Designing a minibinder against a DUF1905 domain-containing protein

The target is a DUF1905 domain-containing protein: MDFSFSAEMWEWRGPAPFYFLSLPVDLADEIKTAASLLSYGWGMIPVVATIRGRDFKTSMFSKNGTYVLPIKNEVRLPLKLAVDELIEVSLRLGA

The starting binder is: DEEELRRVFEAALEELLEENFPGDEERRARIRAGARFLLDEFGVPLDSPENARAQAKDIFDIQKN

Here is the predicted structure of the unmutated complex.
């Protein structure tokens, strides 16, 4: 199952900064349904994400009524993704 | 030593889970899984008990909403 969205990347500052994309809420409902068919009970959703032609594996988790997609430094830095930049993302579940 | 610091991280996380979500086993399990994922894939190395507790608090705070 494939989904696409755009979101601004945001930073969570702490001892180790984390960078996230939040899914639009309407897409989160579709993702929740798909995840119930593919995984059970614990809220982590494994995906293959594609940003600017670069595929990477990660997991999404629930936050603030939607899902958040963490972005690894090995993806963020080569693609020069910036905080508050609007980024187009394709997600693949169940692959 | 790395095992010891990992145990400090896990103990700090368990304390936060018990304080904030007593009896909510599904949410506690979900937060544990996310915390291990975030530490392993995105965290900085655990290099002291203070750092281990700080990362546990930070990662917990990311997920508690």
């Amino acid at each position: 199952m494939d989904f696409s969205f755009s979101a601004e990347m945001w930073e969570w500052r702490g001892p180790a900064p984390f960078y996230f994309l939040s899914l639009p809420v309407d897409l989160a409902d579709e993702i929740k349904t798909a995840a119930s068919l593919l995984s059970y009970g614990w809220g982590m959703i494994p995906v293959v994400a594609t940003i600017r032609g670069r595929d990477f594996k990660t997991s999404m988790f629930s936050k603030n009524g939607t899902y958040v997609l963490p972005i690894k430094n090995e993806v963020r830095l080569p693609l020069k993704l910036a905080v508050d930049e609007l980024i187009e993302v394709s997600l693949r579940l169940g692959a | 030593d790395e095992e010891e610091l990992r145990r400090v991280f896990e103990a700090a996380l368990e304390e936060l889970l018990e304080e904030n979500f007593p009896g909510d086993e599904e949410r506690r399990a979900r937060i544990r899984a996310g915390a291990r994922f975030l530490l392993d894939e995105f965290g900085v190395p655990l290099d002291s008990p203070e750092n281990a507790r700080a990362q546990a608090k930070d990662i917990f705070d990311i997920q508690k909403n």

Every structure and effect described here is computed rather than measured, and rests on a model's assessment of a predicted interface.

Problem: Binder Leu38, in helix 2, rests against target Phe18 and Phe61. Is isoleucine in place of Leu38 a predicted upgrade over the starting binder, our first incumbent?

Solution: No, it's a predicted downgrade, and the incumbent stays. The variant cannot be placed reliably on the target. Isoleucine branches nearer the backbone, which may fit these rings less well.

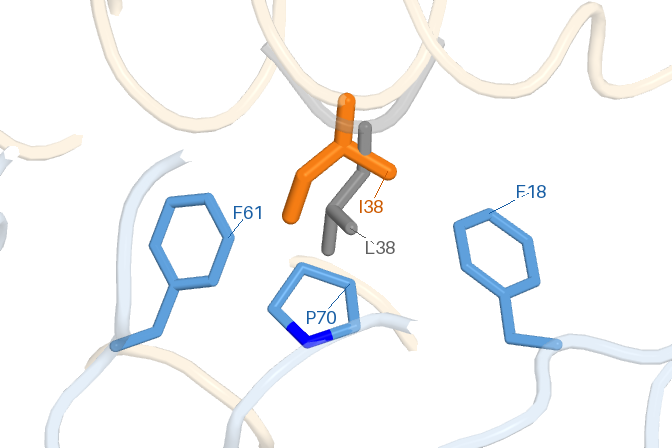
Isoleucine (new, orange) replaces Leu38 (old, gray) beside target Phe18, Phe61 and Pro70 (blue). In every panel, a dashed line is a polar contact in that particular model; a bond that most other predictions lack is treated as absent in the text.

Problem: Binder loop residue Phe42 contacts target Phe18, Pro70, Ile71 and Lys72, while terminal Asn65 grazes target Lys63 and Asn64. Do glutamate in place of Phe42 and tyrosine in place of Asn65 bring stronger predicted binding?

Solution: No, predicted binding weakens, and no dependable arrangement emerges. A charge probably suits that largely nonpolar patch poorly, though either replacement could be responsible.

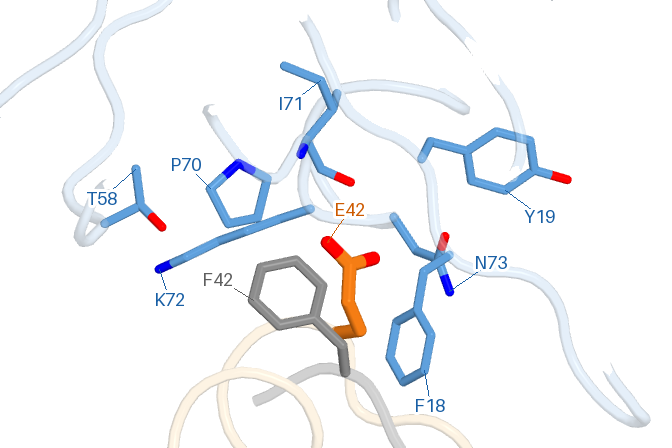
Glutamate replaces Phe42 near target Phe18, Pro70, Ile71 and Lys72.

Problem: Binder Ala33, in helix 2, touches target Trp42. In helix 3, Asp58 hydrogen-bonds to target Trp12 and touches target Pro15. With aspartate in place of Ala33 and serine in place of Asp58, does the modelled binder hold on differently?

Solution: Yes, it is predicted to hold on far better, and becomes the incumbent. Binder Asp33 only brushes target Met44, while Ser58 keeps the bond to target Trp12. A small, neutral partner may suit that ring, but the two effects are not separated.

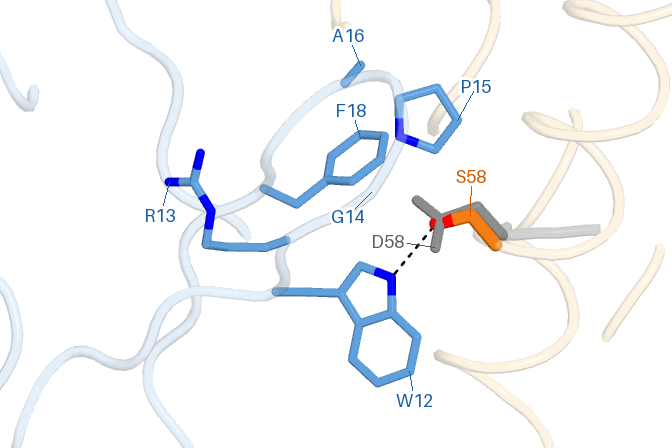
Serine replaces Asp58 near target Trp12 and Pro15.

Problem: Binder Phe37, in helix 2, lies against target Met44, Thr58 and Ser59. What happens to predicted binding with asparagine in place of Phe37?

Solution: Binding is expected to deteriorate. The binder sits differently, with its Asn37 against target Trp12 and Arg13, suggesting that the large nonpolar ring helps set its orientation.

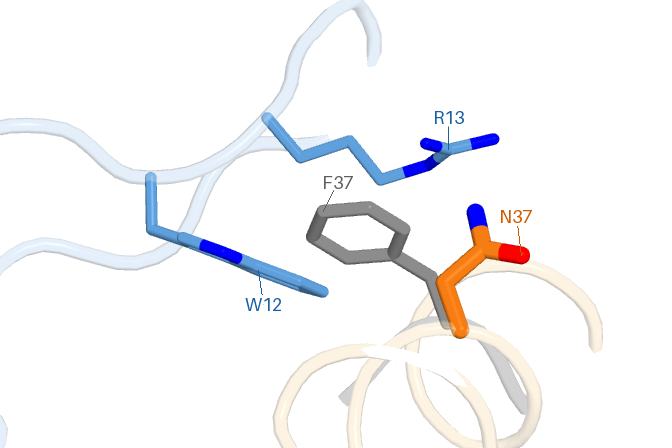
Asparagine replaces Phe37 near target Trp12 and Arg13, with the old binder overlaid on the new pose.

Problem: Binder Arg6, in helix 1, has no lasting contact with the target. Is tyrosine in place of Arg6 a predicted upgrade?

Solution: Yes, it's a predicted upgrade and is carried forward. The tyrosine also stays off the interface, so any effect is presumably indirect. Elsewhere, binder Asp33 now meets target Trp42 and hydrogen-bonds to its backbone, and binder Phe37 reaches target Phe61.

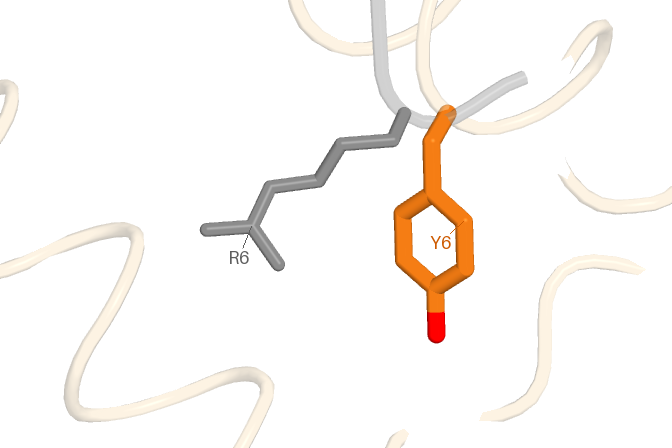
Tyrosine replaces Arg6, with no target residue near enough to draw.

Problem: Binder loop residue Pro45 makes no consistent target contact, while Gln63, in helix 3, touches target Phe61. Do glutamate in place of Pro45 and methionine in place of Gln63 strengthen predicted binding?

Solution: Yes, stronger binding is predicted, and both join the incumbent. Binder Glu45 remains uninvolved, Met63 rests on target Phe61, and binder Leu38 trades target Phe20 for Pro70. Flexible, nonpolar methionine plausibly suits an aromatic neighbour, although the loop replacement may also contribute.

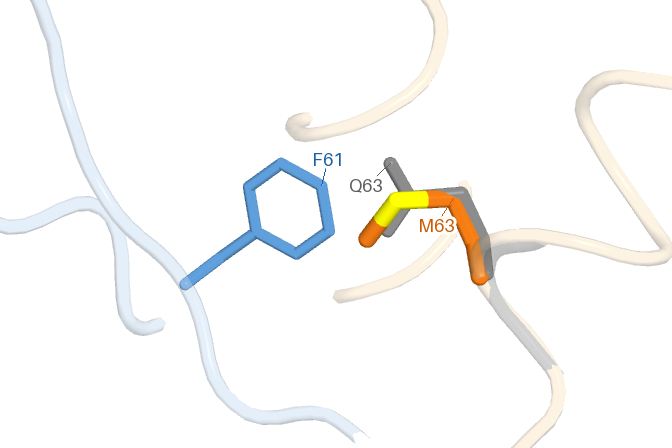
Methionine replaces Gln63 beside target Phe61.

Problem: Binder Asp33 touches target Trp42 and Met44 and hydrogen-bonds to the former's backbone. In helix 3, Asn51 skims target Pro15. With alanine in place of Asp33 and histidine in place of Asn51, does the modelled hold change?

Solution: Not really; it is predicted to be much as before, so the incumbent stays. Alanine still touches target Trp42, and histidine skims target Pro15. The lost bond may be dispensable, or offset by a new one from binder Glu41 to target Thr58.

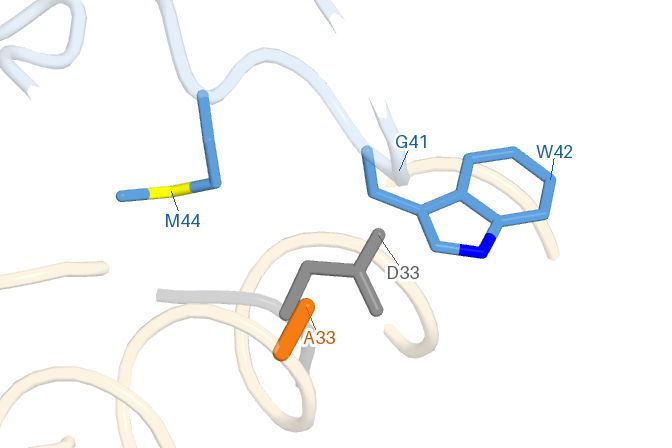
Alanine replaces Asp33 near target Gly41, Trp42 and Met44.

Problem: In binder helix 2, Leu38 contacts target Phe18, Phe61 and Pro70, and Glu41 forms a salt bridge with target Lys72. What happens to predicted binding with glutamine in place of both Leu38 and Glu41?

Solution: Predicted binding deteriorates sharply, leaving no trustworthy placement. The pair puts a polar amide among nonpolar rings and removes the charge facing the lysine, and either could be costly.

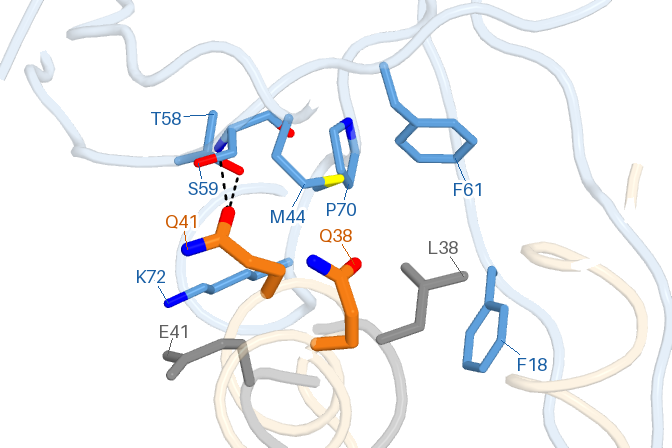
Glutamines replace Leu38 and Glu41 near target Phe18, Phe61, Pro70 and Lys72.

Problem: Binder Gln55, in helix 3, touches target Pro15 and hydrogen-bonds to the backbone of target Ala16. Binder Asn65 shares a backbone hydrogen bond with target Asn64. Are methionine in place of Gln55 and tyrosine in place of Asn65 a predicted upgrade?

Solution: No, they're a predicted downgrade. Methionine contacts target Pro15, Ala16 and Phe18, while tyrosine merely grazes target Ser62, Lys63 and Asn64. Both hydrogen bonds disappear, and the added packing apparently fails to compensate.

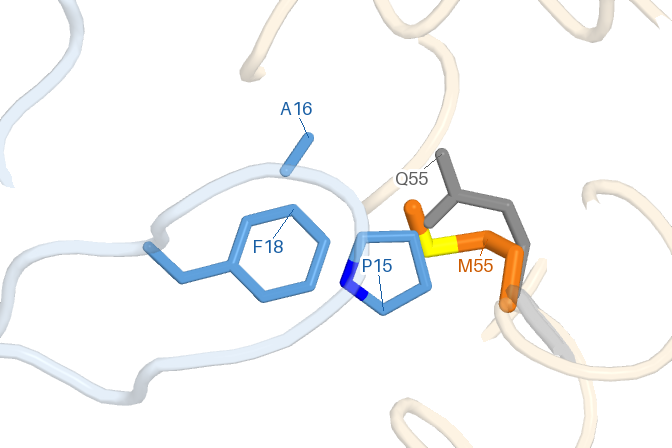
Methionine replaces Gln55 near target Pro15, Ala16 and Phe18.

Problem: Binder Arg30, in helix 2, leans on target Trp42, and Ser58 hydrogen-bonds to target Trp12. Do lysine in place of Arg30 and threonine in place of Ser58 bring stronger predicted binding?

Solution: No, predicted binding weakens. Lysine hydrogen-bonds to target Ser62, and threonine meets target Phe18. Each position gives up its tryptophan partner, which may explain why such conservative replacements carry a cost.

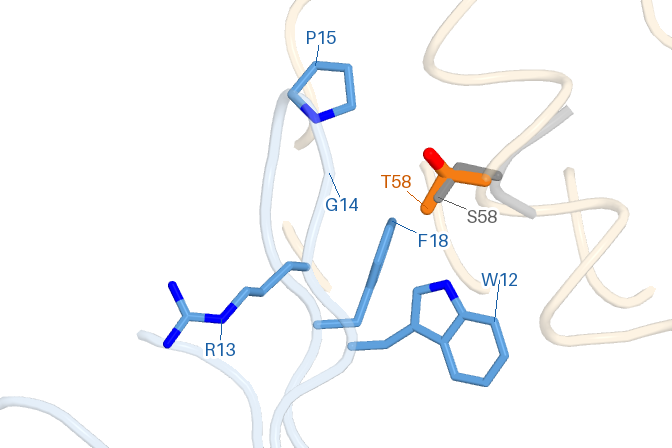
Threonine replaces Ser58 near target Trp12, Pro15 and Phe18.

Problem: Binder Phe37 now lies against target Met44, Ser59 and Pro70, and Ser58 bonds to target Trp12. With leucine in place of Phe37 and tryptophan in place of Ser58, does the modelled binder hold on differently?

Solution: Yes, it is predicted to lose much of its hold, and its position becomes uncertain. Too little bulk at one site or too much at the other could be the cause.

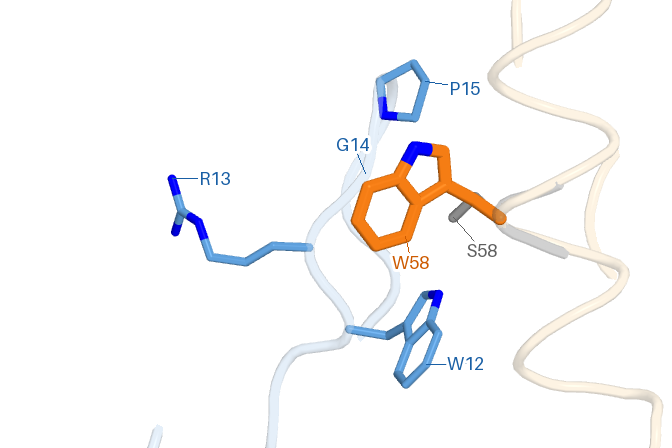
Tryptophan replaces Ser58 near target Trp12, Arg13, Gly14 and Pro15.

Problem: Binder Phe42 spans target Phe18, Pro70, Ile71 and Lys72. What happens to predicted binding with threonine in place of Phe42?

Solution: Binding is expected to deteriorate. Threonine reaches only target Phe18. Together with the earlier glutamate variant, this suggests that the patch favors a broad nonpolar side chain.

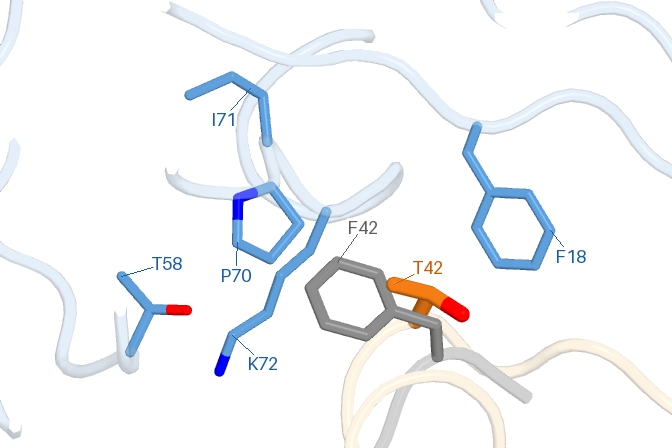
Threonine replaces Phe42 near target Phe18, Pro70, Ile71 and Lys72.

Problem: In binder helix 3, Asp61 touches target Trp12, and Met63 touches target Phe61. Are threonine in place of Asp61 and tyrosine in place of Met63 a predicted upgrade?

Solution: No, they're a large predicted downgrade. Both positions keep their partners, so local contacts do not explain it. Farther away, binder Glu26 and Asp33 lose target Trp42, perhaps reflecting a shift in how the binder sits.

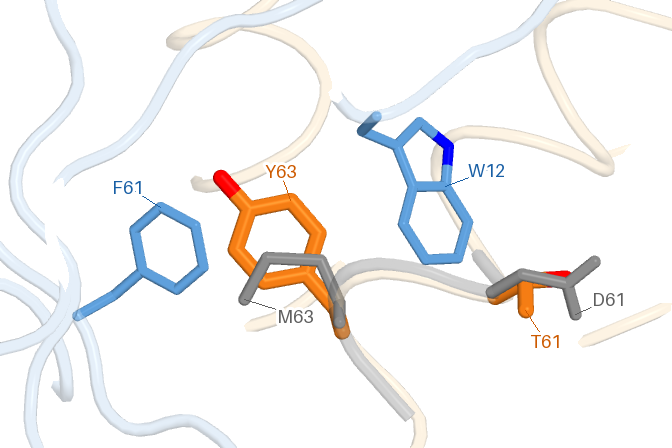
Threonine replaces Asp61 and tyrosine replaces Met63 near target Trp12 and Phe61.

Problem: Binder Arg30 rests on target Trp42, and Asn65 bonds backbone to backbone with target Asn64. Do glutamate in place of Arg30 and glycine in place of Asn65 strengthen predicted binding?

Solution: No, predicted binding weakens. Glycine keeps the backbone bond and glutamate touches target Trp42 and Gly43, but binder Glu26 and Asp33 lose that tryptophan. Another negative charge between those acids may disturb the helix, or glycine may loosen the chain's end.

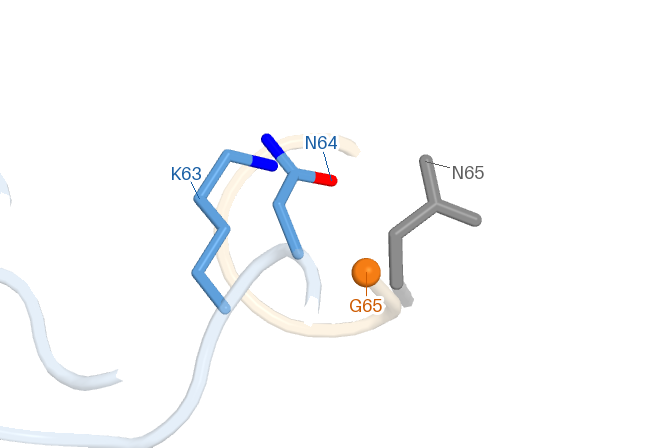
Glycine replaces Asn65 near target Lys63 and Asn64.

Problem: Binder Asp33 contacts target Met44 and Trp42, bonding to the latter's backbone. In helix 3, Ile59 touches target Phe18. With alanine in place of Asp33 and histidine in place of Ile59, does the modelled hold change?

Solution: Not really; the prediction is about level, and the incumbent remains. Alanine only brushes target Gly41, Trp42 and Met44, while histidine keeps the contact with target Phe18. The aspartate's bond again looks dispensable, unless histidine makes up for it.

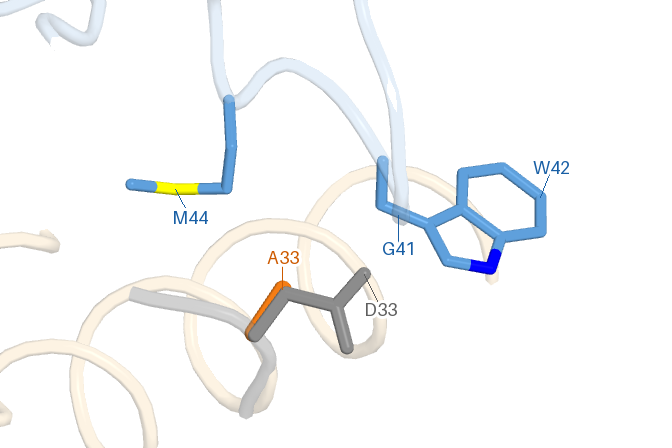
Alanine replaces Asp33 beside target Gly41, Trp42 and Met44.

Problem: Binder Ser58 hydrogen-bonds to target Trp12. What happens to predicted binding with tryptophan in place of Ser58 as the only replacement?

Solution: Predicted binding deteriorates greatly. The new residue spreads over target Trp12, Arg13, Gly14 and Pro15, bonding to the first through its own backbone. Meanwhile binder Leu38 loses target Pro70, and binder Phe42 loses target Lys72. Extra bulk here seems to unsettle packing elsewhere.

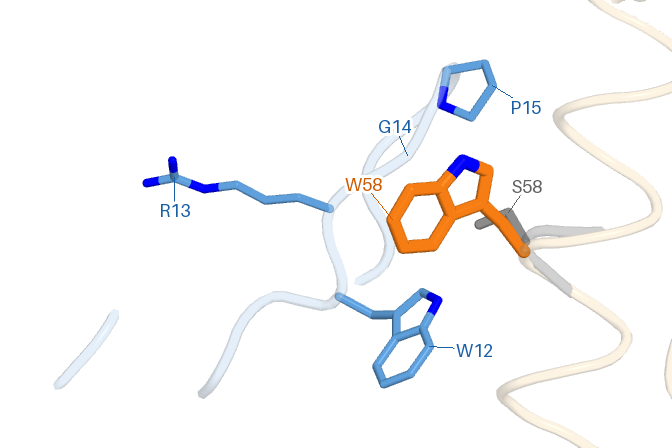
Tryptophan replaces Ser58 beside target Trp12, Arg13, Gly14 and Pro15.

Problem: Binder Ser58 bonds to target Trp12, and Met63 lies against target Phe61. Are threonine in place of Ser58 and leucine in place of Met63 a predicted upgrade?

Solution: No, they're a steep predicted downgrade. Threonine touches target Pro15 and lacks the hydrogen bond, leucine stays on target Phe61, and binder Glu26 and Asp33 lose target Trp42. A branched side chain may fit poorly at either position.

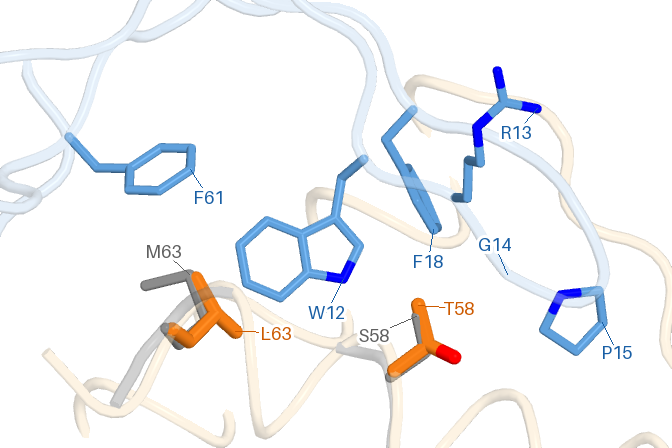
Threonine replaces Ser58 and leucine replaces Met63 near target Trp12, Pro15 and Phe61.

The best design, predicted to bind far better than the start, carries Tyr6, Asp33, Glu45, Ser58 and Met63: DEEELYRVFEAALEELLEENFPGDEERRARIRDGARFLLDEFGVELDSPENARAQAKSIFDIMKN

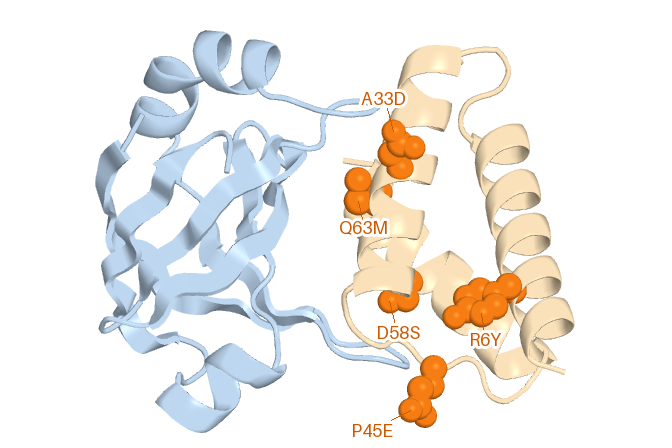
The final complex shows the target in pale blue and the binder in pale orange, with side chains that differ from the start as orange spheres.

The predictions favor a binder with a nonpolar centre, where its Phe37, Leu38 and Phe42 cover target Phe18, Met44, Phe61 and Pro70. Binder Ile62, never varied, extends that surface across target Trp12, Phe18, Phe20 and Phe61. Around it, binder Glu41 pairs with target Lys72, and binder Gln55 and Asn65 hydrogen-bond to the target's backbone, though none of these three is tested alone.

On evidence mostly from paired replacements, the predictions also favor a small polar serine at binder position 58, facing target Trp12, and flexible methionine at binder position 63. Keeping helix 2 against target Trp42 appears useful, although binder position 33 seems to accept alanine, as position 59 does histidine. Binder Tyr6 helps from outside the interface. The models argue against shrinking either central phenylalanine to a polar residue, swapping binder Leu38 even for isoleucine, and crowding binder position 58 with a bulky side chain, however much new surface it touches.